A leucine in a loop of the target lay at the heart of this site, met by both the framework and CDR3 of a nanobody. Beside the loop, strands offered hydrophobic side chains, an aspartate and lysines. The target was Rpo8, a DNA-directed RNA polymerase subunit from Thermoprotei.

Target sequence: MSIKVGPNNVVYEGVVKNVEKSLIPQVLIVTVESPDIKTTFDIHKMLKNFEVNDRVRITISKVRPNFKEGVDLVMKGYIVSKKVGEGIYKLIISLWGFLLIVESKSDAIYNLFDYMDEIYFKVEVI

Starting nanobody: EVQLVESGGGLVQPGGSLRLSCAASGGTSSTLAMGWFRQAPGKEREFVAAIRVIIGSTAYADSVKGRFTISADNSKNTAYLQMNSLKPEDTAVYYCAKQDRNFGTDWGQGTLVTVSS

Computed backbone of the complex, before any changes:
């Protein structure tokens, strides 16, 4: 699996490792693991179209990506926090109230996005 | 291990107010959410309110919207539930919950709230 970094987006693949219920009703917490990247996000249960062990492709983009309506998960949000510690570069993103956390051992994703950047988050099942 | 200690419960008249606190200890900075649930006698435990502590977003059960406010103090690992305009149907044991990434949900022992004349 490899990360692709462009001027306005990053694209990487991972495996869904966990899906669990949030304290908030109707909301699930999903963990996707990639080489050197851990992605954790909230999703409404009605929008989930993947299961644990599925392979997914994640896009985080400053511009609206192409997507398959009714198939791909796409959410809009903004960068609320950037943190570095213990060799981990962490982005915290609000998807208009839902949480997205991206943790990477590389600064490639971290350096592309700044505080308050508007972004799109897309998840494709592959 | 995470320990959750609720406080602030008690007896209050209809229309009154109470503030519940939930202090977490033994946890890490990986907290995704803290929240409150309640269980009235003979009923299932039900969701009351939750806060995603890092981003501050909140959610409420319809029955408490406009009357209850959840907040958090991350520096103290503490969540609060301000309960205003209390009604007899708010009578229940209130449980604090804390949800951590990769470690599931921890629950407190509960604090009793009784709303009665």
């Amino acid at each position: 699996m490899s990360i692709k970094v462009g001027p306005n987006n990053v694209v990487y693949e991972g495996v869904v490792k966990n899906v669990e219920k949030s304290l908030i009703p109707q909301v699930l917490i999903v963990t996707v693991e990639s080489p050197d990247i851990k992605t954790t996000f909230d999703i409404h249960k009605m929008l989930k179209n993947f299961e644990v062990n599925d392979r997914v492709r994640i896009t985080i983009s400053k511009v609206r990506p192409n997507f398959k309506e009714g198939v791909d998960l796409v959410m809009k949000g903004y960068i609320v926090s950037k943190k570095v510690g213990e060799g981990i570069y962490k982005l915290i993103i609000s998807l208009w109230g839902f949480l997205l956390i991206v943790e990477s051992k590389s600064d490639a994703i971290y350096n592309l996005f700044d505080y308050m950047d508007e972004i799109y988050f897309k998840v494709e099942v592959i | 291990e995470v320990q959750l200690v609720e406080s602030g419960g008690g007896l209050v008249q209809p229309g009154g107010s109470l503030r519940l606190s939930c202090a977490a200890s033994g946890g890490t900075s990986s907290t995704l959410a803290m929240g409150w649930f309640r269980q009235a006698p003979g009923k299932e435990r039900e969701f009351v309110a939750a806060i995603r502590v890092i981003i501050g977003s909140t959610a409420y059960a319809d029955s408490v919207k406009g009357r209850f406010t959840i907040s958090a103090d991350n520096s103290k690992n503490t969540a609060y539930l301000q309960m205003n305009s209390l009604k007899p149907e708010d009578t229940a044991v209130y449980y604090c919950a804390k949800q951590d990434r990769n470690f599931g949900t921890d629950w407190g022992q509960g604090t009793l709230v009784t709303v009665s004349s």

Every structure and binding effect described here was predicted by computation, not measured. Numbering runs sequentially along each chain. Each variant carried edits to the template, the best binder up to that point.

## Variant 1: A50W/R52M/I55F

All three edits fell in CDR2. Binder A50 had touched target I24, and I55 had rested on target G97 and L99. Binder R52 had packed on target I24, G97 and F98, formed a salt bridge with D42 and hydrogen-bonded to the G97 backbone.

Engineered into the template, A50W/R52M/I55F was predicted to loosen binding greatly. No reliable pose emerged. Lost charge pairing and added bulk were both plausible causes.

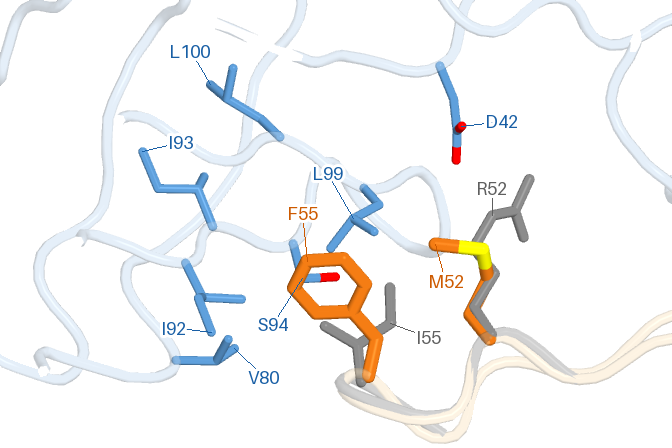
R52M and I55F laid onto the template's pose near target D42, S94 and L99, with old side chains gray, new ones orange and target residues blue. Dashes in these pictures mark polar contacts in a single prediction; some don't hold up in repeat predictions, and the text doesn't count them.

## Variant 2: A97F/Q99T

In CDR3, A97 and Q99 had both touched the loop leucine, target L23. Q99 had also packed on target S22 and I29 and hydrogen-bonded to the backbone of K21 and L23.

Against the template, A97F/Q99T was computed to be far worse, and it could not be placed with confidence. Threonine may have been too short to reach the backbone, or phenylalanine too large beside L23.

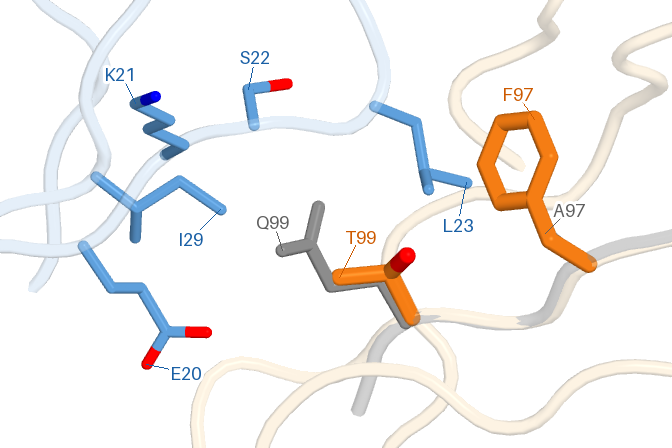
A97F and Q99T laid onto the template's pose, near target K21, S22 and L23.

## Variant 3: R52N/A59L

Binder R52, the partner of target D42, was edited with A59, which had touched target I24.

Modeled together, R52N/A59L appeared to impair binding severely, leaving no dependable pose. Short, neutral asparagine could not replace a salt bridge, and leucine may have crowded I24.

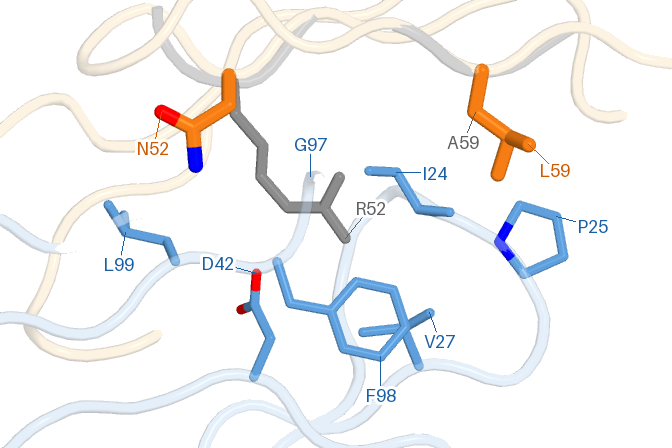
R52N and A59L laid onto the template's pose, near target I24, D42 and G97.

## Variant 4: I54E

Binder I54, in CDR2, had packed on target I92.

Once I54E was introduced, the predicted interaction strengthened greatly. Glutamate still packed on I92 and added salt bridges to target K83 and K90. Its carbon stem apparently preserved the hydrophobic contact while its charged tip paired with the lysines. This variant became the template.

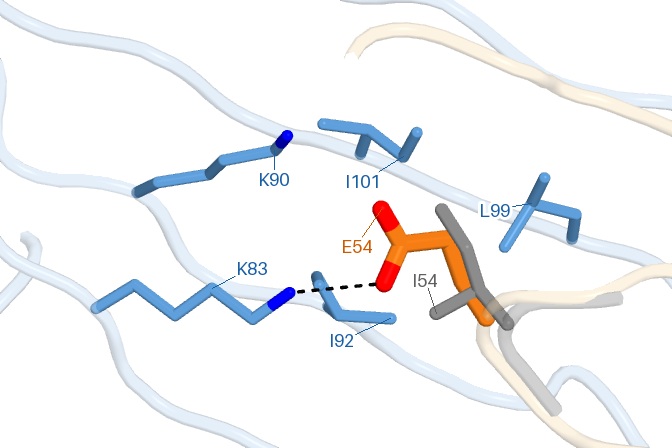
I54E beside target K83, K90 and I92.

## Variant 5: M34G/E54F/I55N

Binder M34 had only grazed target L23, while E54 had paired with the lysines. Binder I55 had lain against target V80, S94, G97, F98 and L99.

Built into the template, M34G/E54F/I55N sharply reduced predicted binding and gave no trustworthy pose. The edits removed a useful charge, put a polar group on a largely hydrophobic patch and may have disturbed the nanobody's core. Their shares could not be separated.

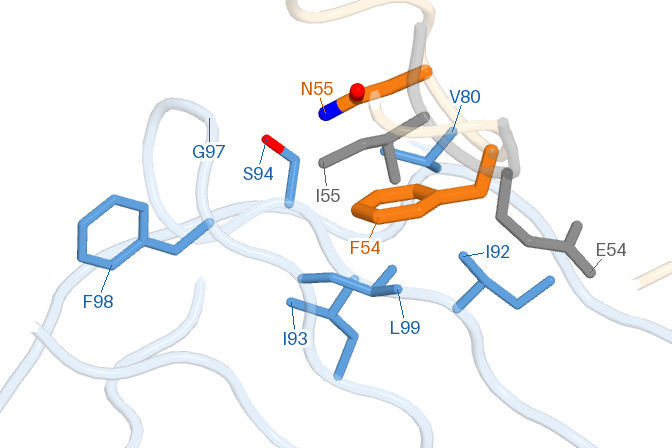
E54F and I55N laid onto the template's pose, near target V80, I92 and L99.

## Variant 6: S29P/E54S/Q99F

Binder S29 had made no lasting contact. E54 had reached target K83 and K90, and Q99 the backbone of the target's loop.

Compared with the template, S29P/E54S/Q99F was predicted to be much worse, and its placement was uncertain. Serine lacked glutamate's charge and phenylalanine lacked glutamine's hydrogen-bonding amide, so polar anchors were probably lost on both sides of the site.

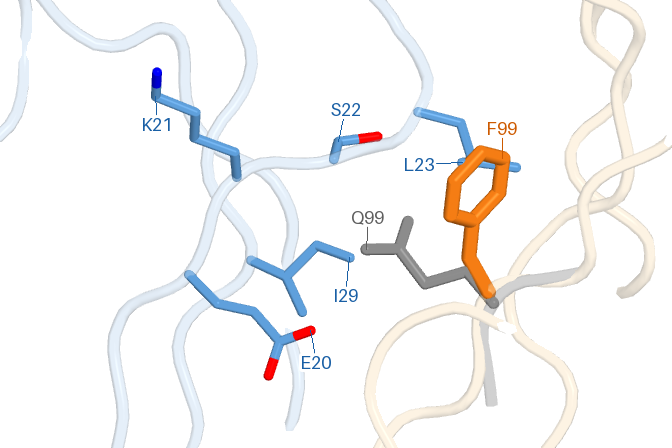
Q99F laid onto the template's pose, near target K21, L23 and I29.

## Variant 7: R52Y

Binder R52 had supplied the salt bridge to target D42 and a hydrogen bond to the G97 backbone.

Modeled alone, R52Y appeared to impair binding heavily. Tyrosine hydrogen-bonded to target S22 and D42 and packed on I24, D42 and L99. However, binder A50 lost target I24, and binder R101 sat near the like-charged target K90. Leaving D42 without a positive partner was a likely cost.

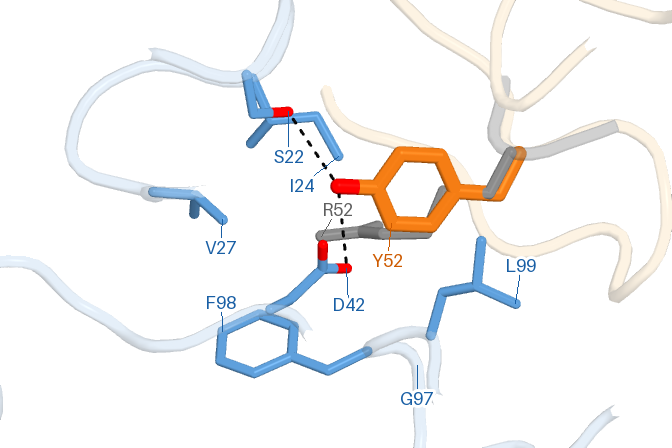
R52Y among target S22, I24, D42 and L99.

## Variant 8: L32R/A33T

In CDR1, L32 had packed on target I29, and A33 had just brushed target L23.

With L32R/A33T in place, the modeled interaction strengthened. Binder R32 kept I29, packed on target L99, hydrogen-bonded to its backbone and formed a salt bridge with D42. Binder T33 packed on L23. These gains seemingly outweighed CDR3's lost packing on target I29, K38 and T40, though neither edit was tested alone. Both were carried forward.

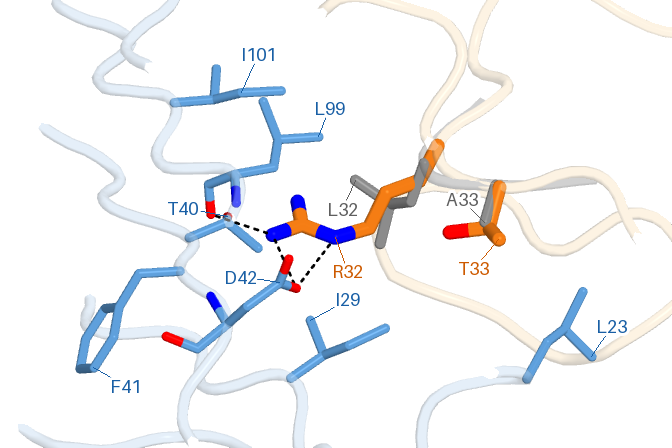
L32R and A33T with target L23, I29, D42 and L99.

## Variant 9: S29G/R52Y/A97V

Binder S29 had no steady partner, and A97 had touched target L23. Binder R52 had contacted target I24, F98, D42 and the G97 backbone.

Engineered into the template, S29G/R52Y/A97V tightened predicted binding. Binder Y52 packed on target I24, D42, F98 and L99 and hydrogen-bonded to D42. V97 stayed on target L23, and G29 remained out of steady contact. Binder F103 gained target T40, while a few contacts lapsed, including that of framework F37 with L23.

R52Y had fared badly alone, but binder R32 now supplied a positive charge to D42, perhaps freeing position 52 for an aromatic ring. The accompanying edits could also have mattered. All three entered the template.

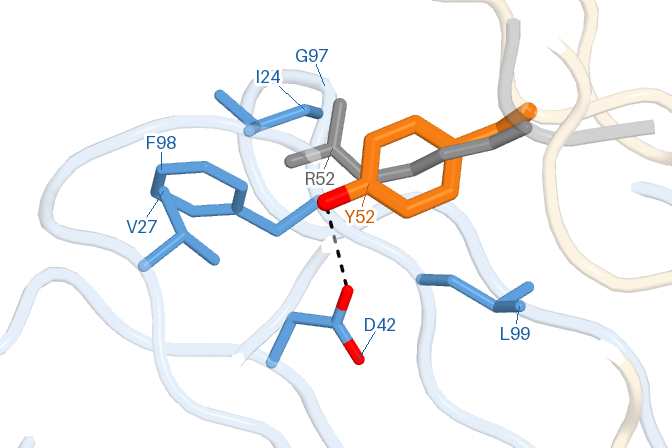
R52Y against target I24, D42, F98 and L99.

## Variant 10: R32F/S57Q/A59G

Binder R32 had paired with target D42 and packed on I29 and L99. Binder S57 had hydrogen-bonded to the target G97 backbone, and A59 had touched target I24.

Relative to the template, R32F/S57Q/A59G was computed to be far worse. F32 and G59 made no steady contact, and Q57 touched G97 without the hydrogen bond. New contacts from binder T31 to target K90 and I101 apparently did not compensate. As in variant 7, D42 had lost its arginine partner.

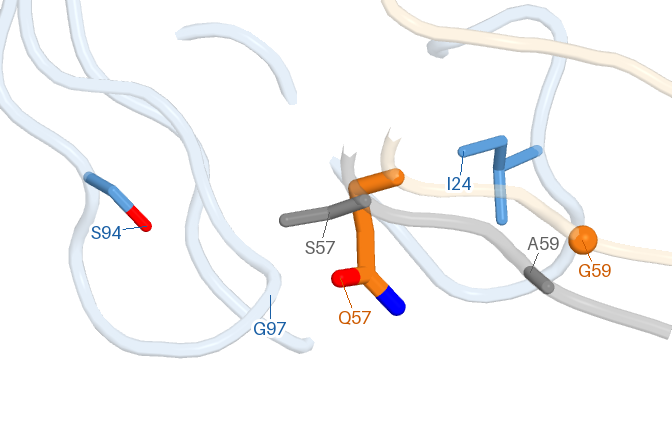
S57Q and A59G near target I24, S94 and G97.

## Variant 11: V53T

Binder V53, in CDR2, had no stable contact with the target.

In the model, V53T appeared to leave binding essentially unaffected. Threonine, similar in shape, made no stable contact either, which probably explained the indifference. The template kept valine.

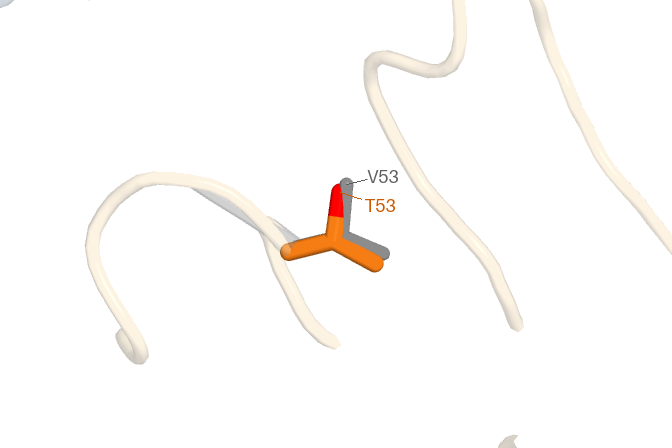
V53T, with no target residue close enough to be drawn.

## Variant 12: S57T/R101K/F103Y

Binder S57 had bonded to the target G97 backbone, and binder R101 had sat near target K90. Binder F103 had packed on target E20, I29 and T40.

Once S57T/R101K/F103Y was introduced, the predicted interaction weakened markedly. T57 kept the hydrogen bond. K101 remained near K90 but formed a salt bridge with target E103. Binder Y103 traded target T40 for N18 and hydrogen-bonded to target T31. These contacts did not explain so large a drop.

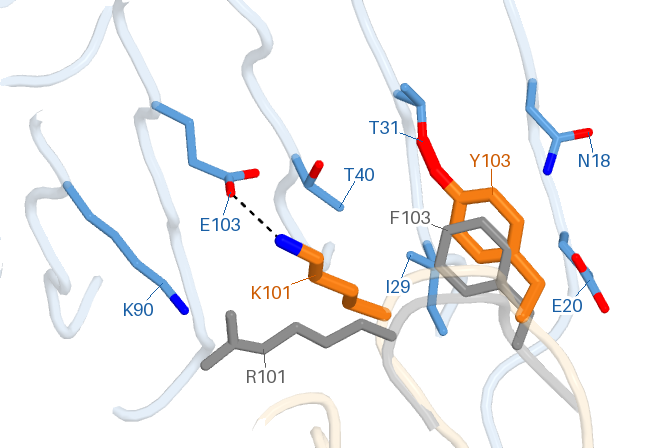
R101K and F103Y near target E20, I29, T31, K90 and E103.

## Variant 13: S57Y

Binder S57 had nestled against target G97, hydrogen-bonding to its backbone.

Placed in the template, S57Y was predicted to loosen binding greatly. Tyrosine packed on target S94 and G97 and hydrogen-bonded to Y78 and S94, but gave up the backbone bond. Binder A50 lost target I24, and binder I55 lost S94. The ring may have displaced CDR2, suggesting little room here for anything larger than serine.

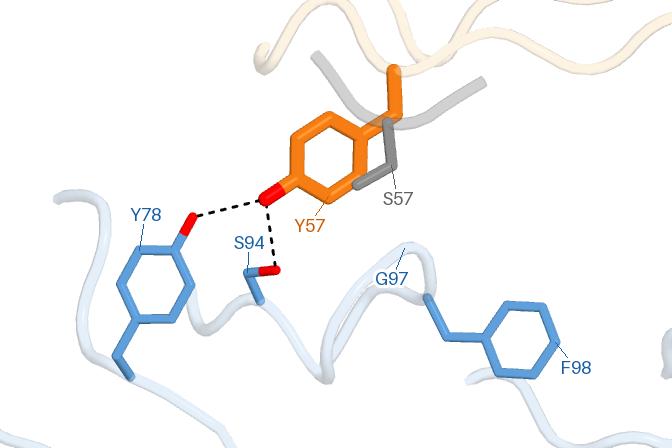
S57Y near target Y78, S94 and G97.

## Variant 14: V97A/R101S/G104N

In CDR3, V97 had packed on target L23, R101 had lain close to target K90, and G104 had no steady contact.

Against the template, V97A/R101S/G104N was predicted to be better. The restored A97 still touched L23, and binder F37 regained it. Neither S101 nor N104 steadily contacted the target. Relief of charge repulsion near K90 and a better fit around L23 were plausible reasons, though no edit was isolated. This became the template.

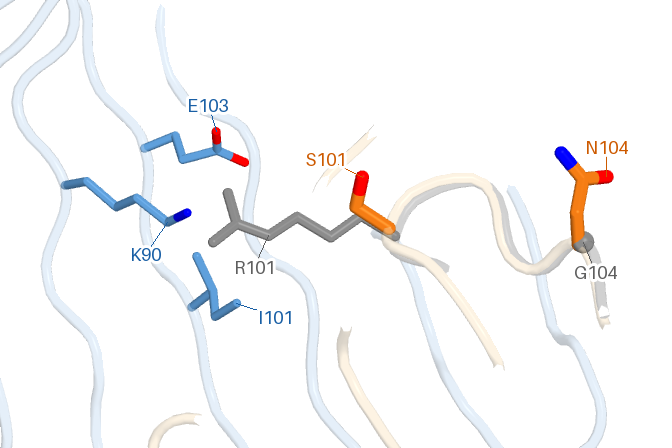
R101S and G104N near target K90, I101 and E103.

## Variant 15: G35L/I55L

Binder G35 had scarcely reached target L23, and I55 had packed on target V80, S94 and L99.

Modeled together, G35L/I55L appeared to impair binding. L35 packed on L23, and L55 added target F98 to the existing contacts. Yet binder T33 and A97 lost L23, and A59 lost target I24. The leucine at 35 may have pushed the loop away from its other partners. The template was kept.

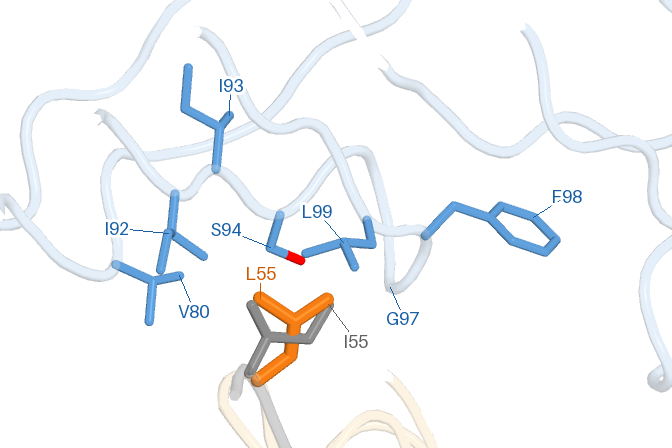
I55L among target V80, S94, F98 and L99.

## What the target wanted

The best design was variant 14, which carried S29G/L32R/A33T/R52Y/I54E/R101S/G104N. It had a confidently modeled interface and was predicted to bind far better than the starting nanobody.

Final sequence: EVQLVESGGGLVQPGGSLRLSCAASGGTGSTRTMGWFRQAPGKEREFVAAIYVEIGSTAYADSVKGRFTISADNSKNTAYLQMNSLKPEDTAVYYCAKQDSNFNTDWGQGTLVTVSS

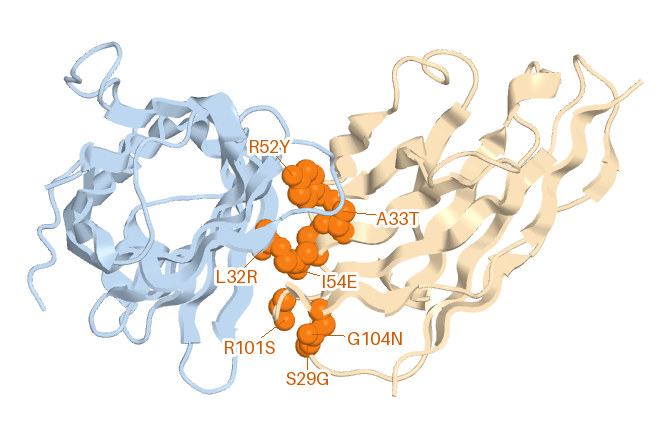
The final complex, with the target pale blue, the binder pale orange and side chains that differ from the start as orange spheres.

The predictions favored a snug cradle for the target's L23–P25 loop, made of small side chains at binder positions 33, 50, 59 and 97 and framework F37 and F47. Binder Q99 held that loop's backbone, and S57 held the backbone of target G97. Binder I55 and F103 covered patches around target V80 and I29, respectively.

They also favored matched charges. The clearest gain came from glutamate at binder position 54, on target I92 and paired with K83 in the final model. Target D42 appeared to want an arginine partner, and tyrosine at binder position 52 was favored only with R32 present.

The predictions argued against leaving D42 without a positive partner or enlarging binder S57. Less certainly, because those edits came in groups, they disfavored replacing binder Q99, adding bulk around target L23 and I24, and keeping a positive charge near target K90.